Q: The target is a pentapeptide repeat-containing protein from Gammaproteobacteria.

Target sequence: MRNLFAPSLVGLRLQKSSFLFAKFRDCLFEETELRKSDFTESEFYNTEFRHCDLSRCDFSLTDGLDINHEINNISSMKIHQDAGFIILRRMGVIIS

Starting antibody Fv: VH: QVQLVESGAEVKKPGSSVKVSCKASGGTFDDLIISWVRQAPGRGLEWMGRFKPYRDIANYAQNFPGRVTITADKSTSTVYMELRSLTSDDTAVYYCARTLVDYYFLVWGQGTMVTVSS VL: AIRMTQSPSTLSASVGDRVTITCRASQTIDDRLAWYQQKPGKAPKLLIYDADILHSGVPSRFSGSGSGTEFTLTISSLQPDDFATYYCQQGSLDYPLTFGQGTRLEIK

Computed backbone of the complex, before any changes:
Amino acid sequence: MRNLFAPSLVGLRLQKSSFLFAKFRDCLFEETELRKSDFTESEFYNTEFRHCDLSRCDFSLTDGLDINHEINNISSMKIHQDAGFIILRRMGVIIS
Amino acid sequence: QVQLVESGAEVKKPGSSVKVSCKASGGTFDDLIISWVRQAPGRGLEWMGRFKPYRDIANYAQNFPGRVTITADKSTSTVYMELRSLTSDDTAVYYCARTLVDYYFLVWGQGTMVTVSS
Amino acid sequence: AIRMTQSPSTLSASVGDRVTITCRASQTIDDRLAWYQQKPGKAPKLLIYDADILHSGVPSRFSGSGSGTEFTLTISSLQPDDFATYYCQQGSLDYPLTFGQGTRLEIK
Repeated sequence: MRNLFAPSLVGLRLQKSSFLFAKFRDCLFEETELRKSDFTESEFYNTEFRHCDLSRCDFSLTDGLDINHEINNISSMKIHQDAGFIILRRMGVIIS
Repeated sequence: QVQLVESGAEVKKPGSSVKVSCKASGGTFDDLIISWVRQAPGRGLEWMGRFKPYRDIANYAQNFPGRVTITADKSTSTVYMELRSLTSDDTAVYYCARTLVDYYFLVWGQGTMVTVSS
Repeated sequence: AIRMTQSPSTLSASVGDRVTITCRASQTIDDRLAWYQQKPGKAPKLLIYDADILHSGVPSRFSGSGSGTEFTLTISSLQPDDFATYYCQQGSLDYPLTFGQGTRLEIK
């Protein structure tokens, strides 16, 4: 199990990478190419993605994922519906 | 959503400079990446460079290194493109555009016609 | 720089036709390709990105396919509003962004 604590990951090319069962705490991904990467069953705590290519990533069974769809490429991501509700809330939708 | 409004058309003499503005609204300026793309009459599209407000960094196409400067004023949410040493080959419509990440053009300004003639 | 070549340069078609425009890259770009529509006097409008993802608000008669070096834009049933010039564009971070030379779609 991989734990990342408070790193800034800037400008990295990490496409087709495996991050299974990882824990990301206080991380920042900025301008990072992550397309086709596998984050299955990973956990996210206070972790931000800014200007990242997350297209075609697998975020299945993740917890705590919060992605700003307006500044990241999210095309064809697989997500748990809780992450989907967070995106709807960012759009201003009220979920009750 | 994000809207981009450019400054008005310009007529310039060869050897001079032009500075086109692009005002962004409807979003957080520091979250945007703004590119400049030009199109000569009846011709294709040519990427000139981009600016990232959150890093205060510009990058330029190889065709323009030394003739183009892209800057911003965060207090007015405005990006500027200055093209120096104009020739008639620089007659074109100049667009600003907001990108997805930094490579697909989601939102375009209306375009600024710059005419260079004697 | 990655060269983008479109074919055909001009295409004549009638309303209701199925049309296909192709775009070739001088080297592999994976699926990092966008398609734009441009009408005279107007800015380009994004249609498709990442080769096959339809942009929000674009009619479903538009579709894209391809990867590597060869890509297509298809309009399944041409409408009067679709007569325009179409550009492909590669989105590689390692290279300057470049466009195809354009395909002008005209009414027959």

A: The structures and outcomes here are all computed predictions, with no binding measurements behind them.

Q: Numbering each chain sequentially, what does VL p.Asp50Pro do?

A: It is predicted to be harmful. Asp50, in CDR-L2, forms a salt bridge with target Arg35 and hydrogen bonds with target Asn73, Ser75 and, through backbone, Arg56. Proline has neither a charge nor a backbone NH and only grazes this patch, which probably explains the loss.

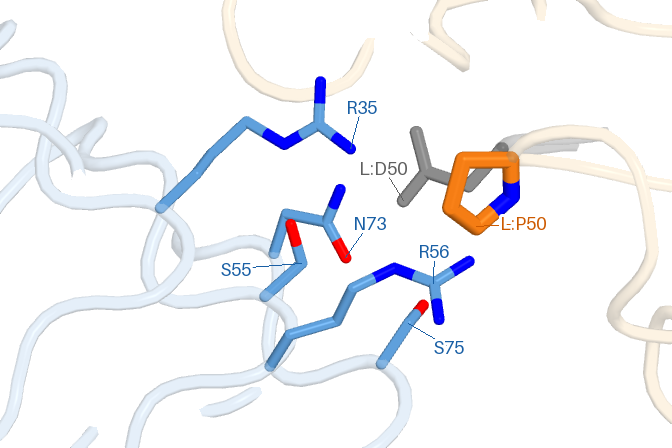
VL p.Asp50Pro near target Arg35, Arg56, Asn73 and Ser75, with the old side chain gray, the new one orange and target residues blue. Each close-up shows one of several predicted models, with close polar atoms joined by dashes; the text counts only contacts that most of the models share.

Q: What about VH p.Lys52Arg, in CDR-H2?

A: The calculation disfavors it. Arginine keeps lysine's packing and salt bridge with target Glu31, so the direct contacts offer no explanation. VH Asp102 now lies near that glutamate, possibly adding repulsion.

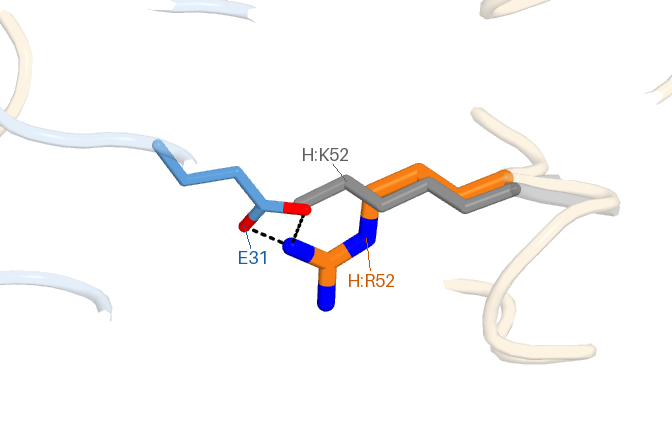
VH p.Lys52Arg beside target Glu31.

Q: And VH p.Lys52Tyr?

A: This is disfavored too. Tyrosine hydrogen-bonds to target Glu30 and rests against Glu31 and His51, but the salt bridge disappears. Neighboring VH Tyr54 also loses its hold on target Glu31 and His51, suggesting that the new ring competes with it.

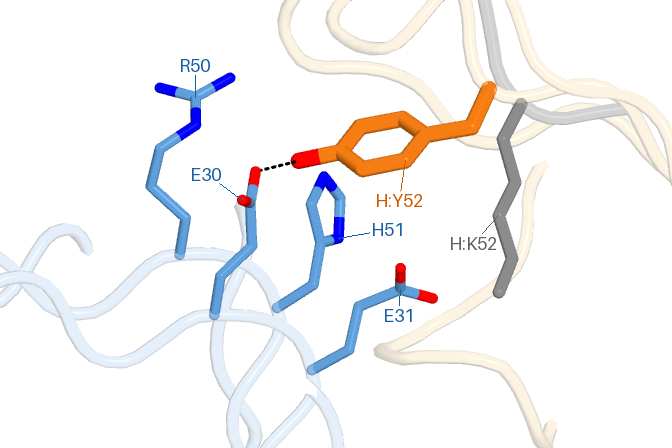
VH p.Lys52Tyr with target Glu30, Glu31, Arg50 and His51.

Q: How does VH p.Asp30Glu/p.Leu100Arg fare?

A: The pair is predicted to be harmful. In CDR-H1, Asp30 just brushes target Arg50, and glutamate finds no lasting partner. In CDR-H3, Leu100 lies against target Asn73, whereas arginine reaches Glu70 and hydrogen-bonds to its backbone. VL Ile53 also leaves target Ser75. Neither substitution can be blamed individually.

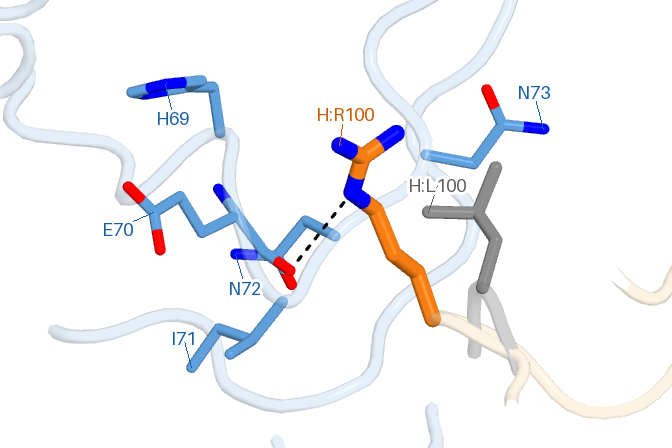
VH p.Leu100Arg with target Glu70, Ile71 and Asn73.

Q: What happens with VL p.Leu93Pro, in CDR-L3?

A: The calculation favors it, and Pro93 enters the parent sequence. Both residues pack against target Glu33, while VH Tyr103 trades a hydrogen bond with target Asp53 for packing on Glu33. These shifts do not clearly explain the gain; proline may steady the loop.

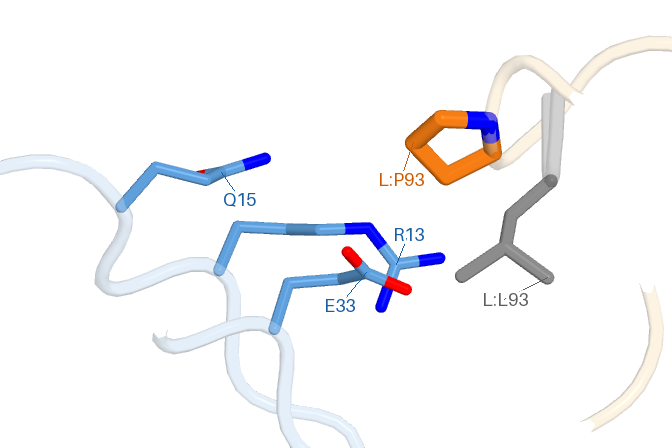
VL p.Leu93Pro with target Arg13, Gln15 and Glu33.

Q: What does VH p.Asp102Phe change?

A: It is predicted to be harmless, but no better, so Asp102 stays. This CDR-H3 aspartate has no consistent target contact. Phenylalanine settles against target Glu31 while VH Arg55 loses its packing there, perhaps an even exchange.

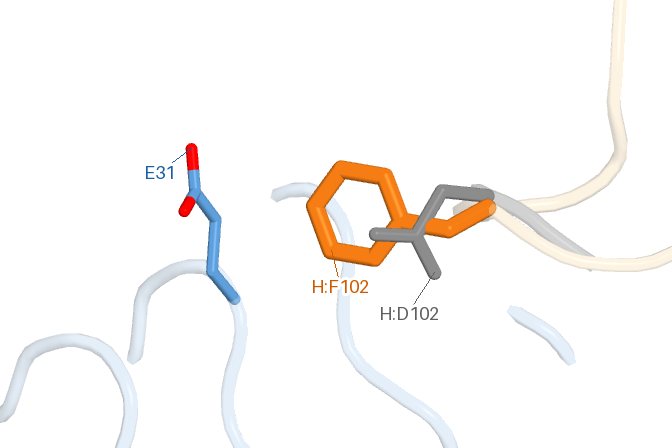
VH p.Asp102Phe beside target Glu31.

Q: Suppose the step is VH p.Lys52Arg/VL p.Asp50Leu?

A: It is strongly disfavored. No reliable binding arrangement emerges, so new contacts cannot be described. Leucine cannot form Asp50's salt bridge with target Arg35, a plausible cost, but Arg52 is already disfavored alone and may share the responsibility.

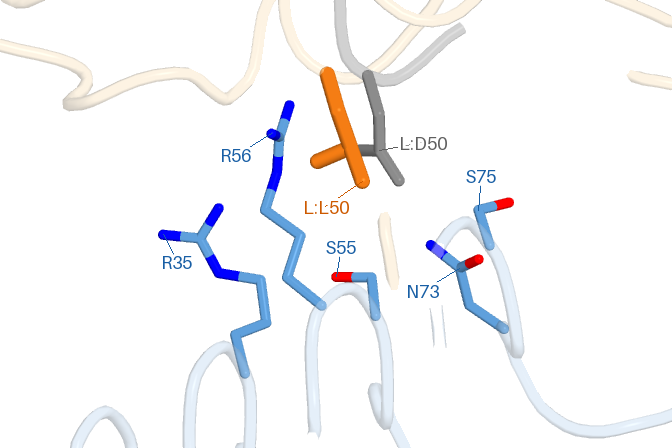
VL p.Asp50Leu with target Arg35, Arg56, Asn73 and Ser75.

Q: How about VL p.Arg32Ile/p.Tyr49Ile?

A: Together they are predicted to be helpful, and both join the parent sequence. Arg32, in CDR-L1, forms salt bridges with target Glu33 and Asp53 but sits close to the positive Arg35. Isoleucine gives up the bridges and packs against Arg35 without repulsion. In the framework, Tyr49 rests on target Ser75, whereas Ile49 only skims Asn73. VH Tyr103 also regains its hydrogen bond to target Asp53. Charge relief may matter, but this step does not separate the two substitutions.

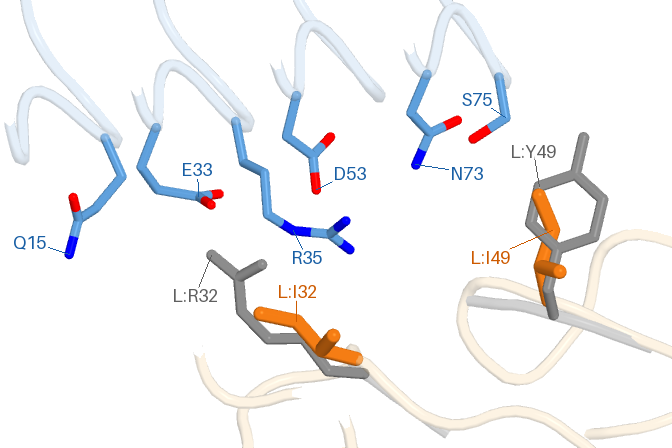
VL p.Arg32Ile/p.Tyr49Ile with target Glu33, Arg35, Asp53, Asn73 and Ser75.

Q: What follows from VH p.Tyr103Asn/VL p.Pro93Leu?

A: The calculation disfavors the combination. Tyr103, in CDR-H3, hydrogen-bonds to target Glu33 and Asp53, while the shorter asparagine scarcely reaches Asp53. Pro93 by now packs on target Arg13 and Glu33, and leucine keeps only Glu33. Either loss could contribute.

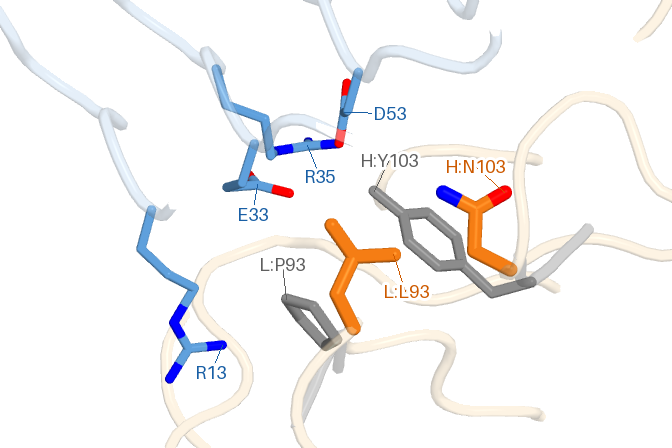
VH p.Tyr103Asn/VL p.Pro93Leu with target Arg13, Glu33 and Asp53.

Q: And VH p.Tyr54Thr?

A: This is predicted to be very harmful. Tyr54, in CDR-H2, lies across target Glu30, Glu31 and His51 and hydrogen-bonds to Glu31. Threonine offers only a hydrogen bond to target Arg50, apparently a poor replacement for the ring's broad surface.

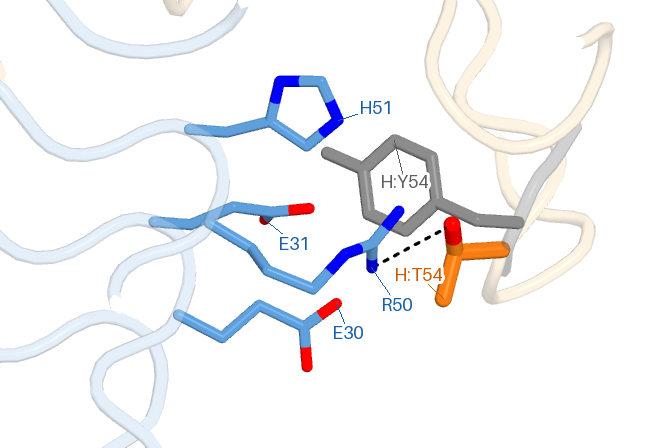
VH p.Tyr54Thr with target Glu30, Glu31, Arg50 and His51.

Q: What does VH p.Lys52Arg do in the current parent sequence?

A: Again it is disfavored. The salt bridge to target Glu31 survives, but VH Tyr54 stops packing on Glu31, and VH Val101 shifts from target His51 to Asn73. Arginine's bulkier tip may unsettle its neighbors.

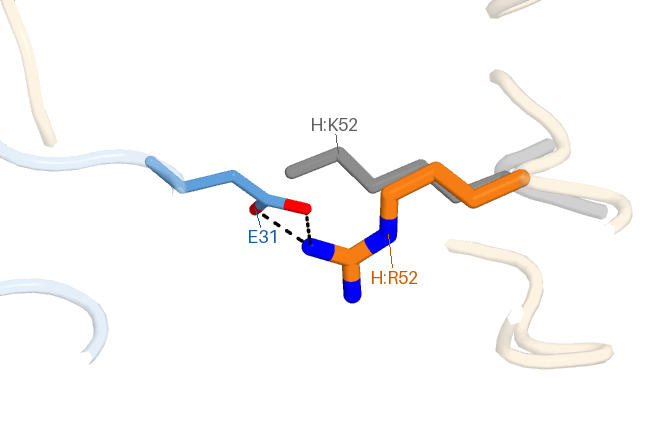
VH p.Lys52Arg next to target Glu31.

Q: What is the effect of VH p.Leu100Phe?

A: The predicted effect is harmful. Phenylalanine extends leucine's contact with target Asn73 to Ile71 and Asn72. However, VH Val101 loses target His51, and VL Asp50 loses its hydrogen bond to target Ser75. The larger side chain seems to gain contact at the expense of the surrounding fit.

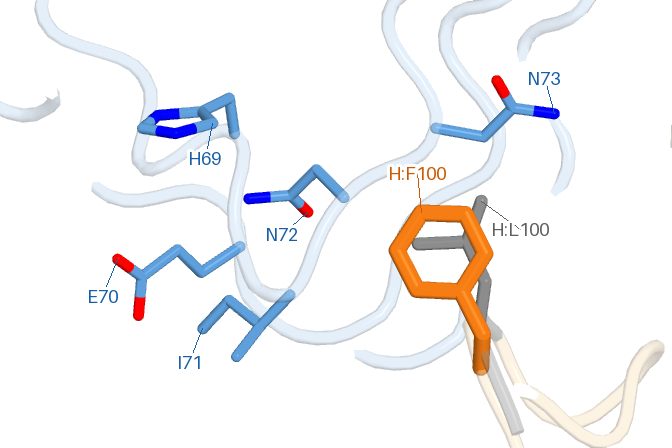
VH p.Leu100Phe with target Ile71, Asn72 and Asn73.

Q: Next door, what about VH p.Val101Asp?

A: The calculation strongly disfavors it and cannot place the antibody with confidence. Valine nestles against target His51 and Cys52. Aspartate would probably bury a negative charge there, close to target Asp53.

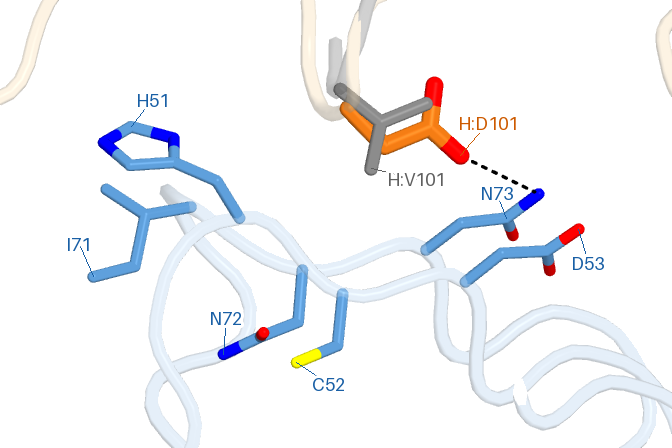
VH p.Val101Asp with target His51, Cys52 and Asp53.

Q: How does VL p.Asp50Glu compare?

A: It is predicted to be harmful. Glutamate keeps the salt bridge with target Arg35 and the hydrogen bond with Asn73, and avoids aspartate's closeness to target Asp53. Yet the bonds to target Arg56 and Ser75 vanish, suggesting that length matters here as well as charge.

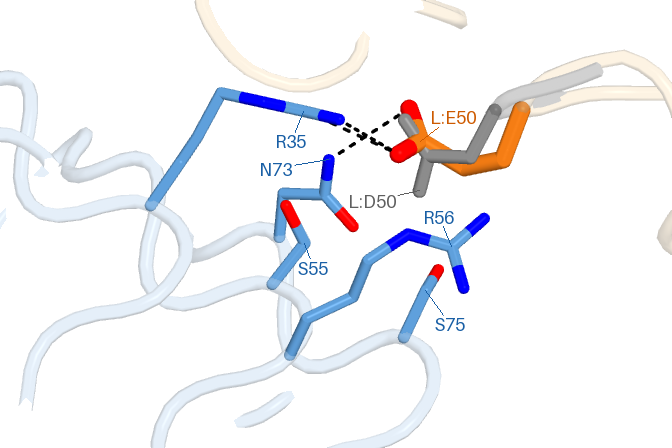
VL p.Asp50Glu with target Arg35, Arg56, Asn73 and Ser75.

Q: And VL p.Ile49Leu?

A: It comes out as harmless, with no advantage, and Ile49 remains. Both side chains only lightly touch target Asn73, so their different branching probably matters little.

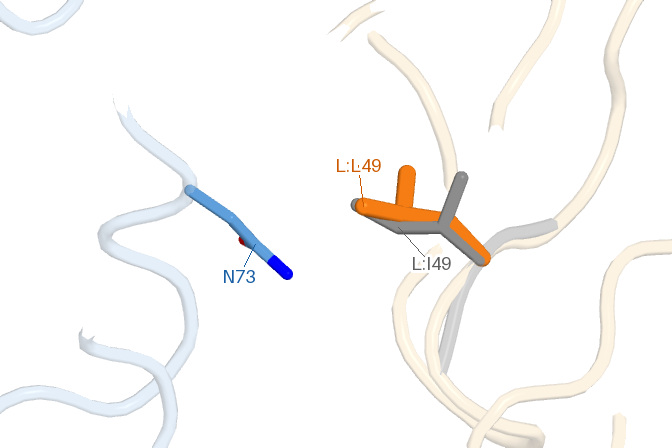
VL p.Ile49Leu near target Asn73.

Q: What comes of VH p.Tyr104Asn/VL p.Asp31Trp?

A: This step is heavily disfavored. Tyr104, in CDR-H3, grazes target Arg35 and Asn73, and asparagine grazes only Asn73. Asp31, in CDR-L1, forms salt bridges with target Arg35 and Arg56. Tryptophan packs against those residues and Lys36 and hydrogen-bonds to target Ser55, but supplies no countercharge. The lost bridges are a likely cause, although the change at VH 104 may also matter.

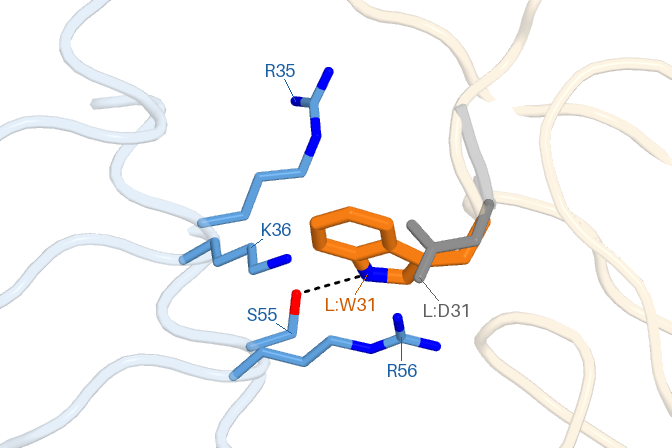
VL p.Asp31Trp with target Arg35, Lys36, Ser55 and Arg56.

Q: What about VL p.Asp30Gln/p.Asp50Tyr?

A: Major harm is predicted, and the modelled complex is too uncertain to show new contacts. Asp30, in CDR-L1, pairs with target Lys36, and Asp50 with target Arg35. Neutralizing both plausibly spoils the match to this basic patch, though their separate shares are unknown.

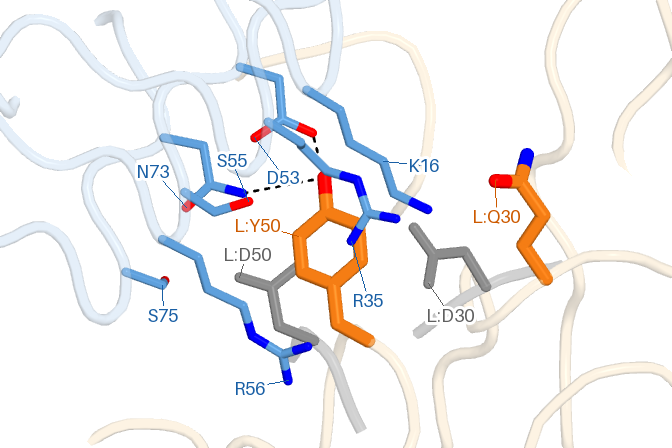
VL p.Asp30Gln/p.Asp50Tyr with target Lys16, Arg35, Arg56 and Ser75.

Q: What does VH p.Tyr103Lys do?

A: It is favored by the calculation and is carried forward. Tyrosine's hydrogen bonds to target Glu33 and Asp53 become salt bridges, and VH Val101 adds packing on target Asn72 and Asn73. Lysine lies near target Arg35, but pairing with the acids appears to outweigh that repulsion.

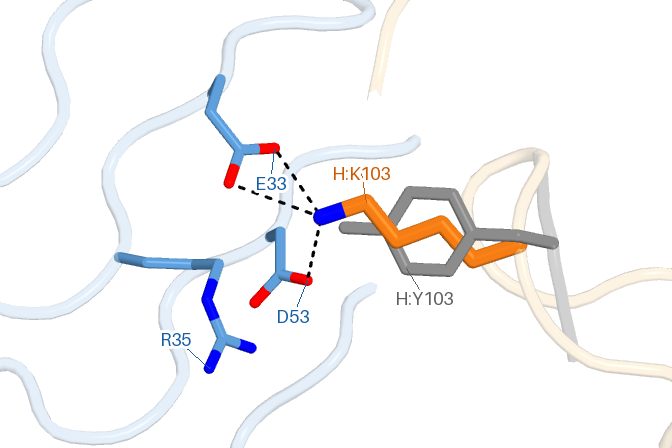
VH p.Tyr103Lys with target Glu33, Arg35 and Asp53.

Q: Which design comes out best overall?

A: The one with VH p.Tyr103Lys/VL p.Arg32Ile/p.Tyr49Ile/p.Leu93Pro. The calculation favors it far above the starting design and models its interface confidently.

Final sequence: VH: QVQLVESGAEVKKPGSSVKVSCKASGGTFDDLIISWVRQAPGRGLEWMGRFKPYRDIANYAQNFPGRVTITADKSTSTVYMELRSLTSDDTAVYYCARTLVDKYFLVWGQGTMVTVSS VL: AIRMTQSPSTLSASVGDRVTITCRASQTIDDILAWYQQKPGKAPKLLIIDADILHSGVPSRFSGSGSGTEFTLTISSLQPDDFATYYCQQGSPDYPLTFGQGTRLEIK

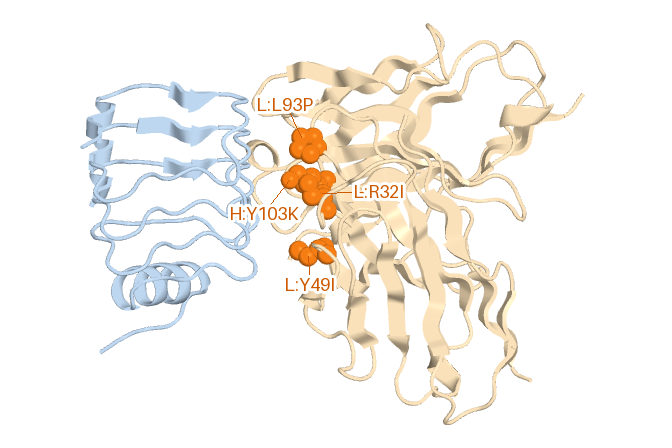
The whole final complex, with the target pale blue, the binder pale orange and side chains that differ from the start as orange spheres.

Q: What does this target want from a binder?

A: The predictions favor charges matched to each patch. The target's basic Arg35, Lys36 and Arg56 are met by aspartates at VL 30, 31 and 50, with VL 50 preferring aspartate even to glutamate. The target's acids suit lysines, at VH 52 for Glu31 and at VH 103 for Glu33 and Asp53.

Around target His51, the preferred side chains are aromatic at VH 54 and small and nonpolar at VH 101. Leucine suits VH 100, and proline suits VL 93. Isoleucine at VL 32 is favored together with isoleucine at VL 49, while VH 102 and VL 49 tolerate some variation.

The changes predicted to be best avoided are stripping the VL acids, shrinking VH Tyr54, putting an acid at VH 101, and enlarging VH 52 or 100, even when the larger residue touches more of the target.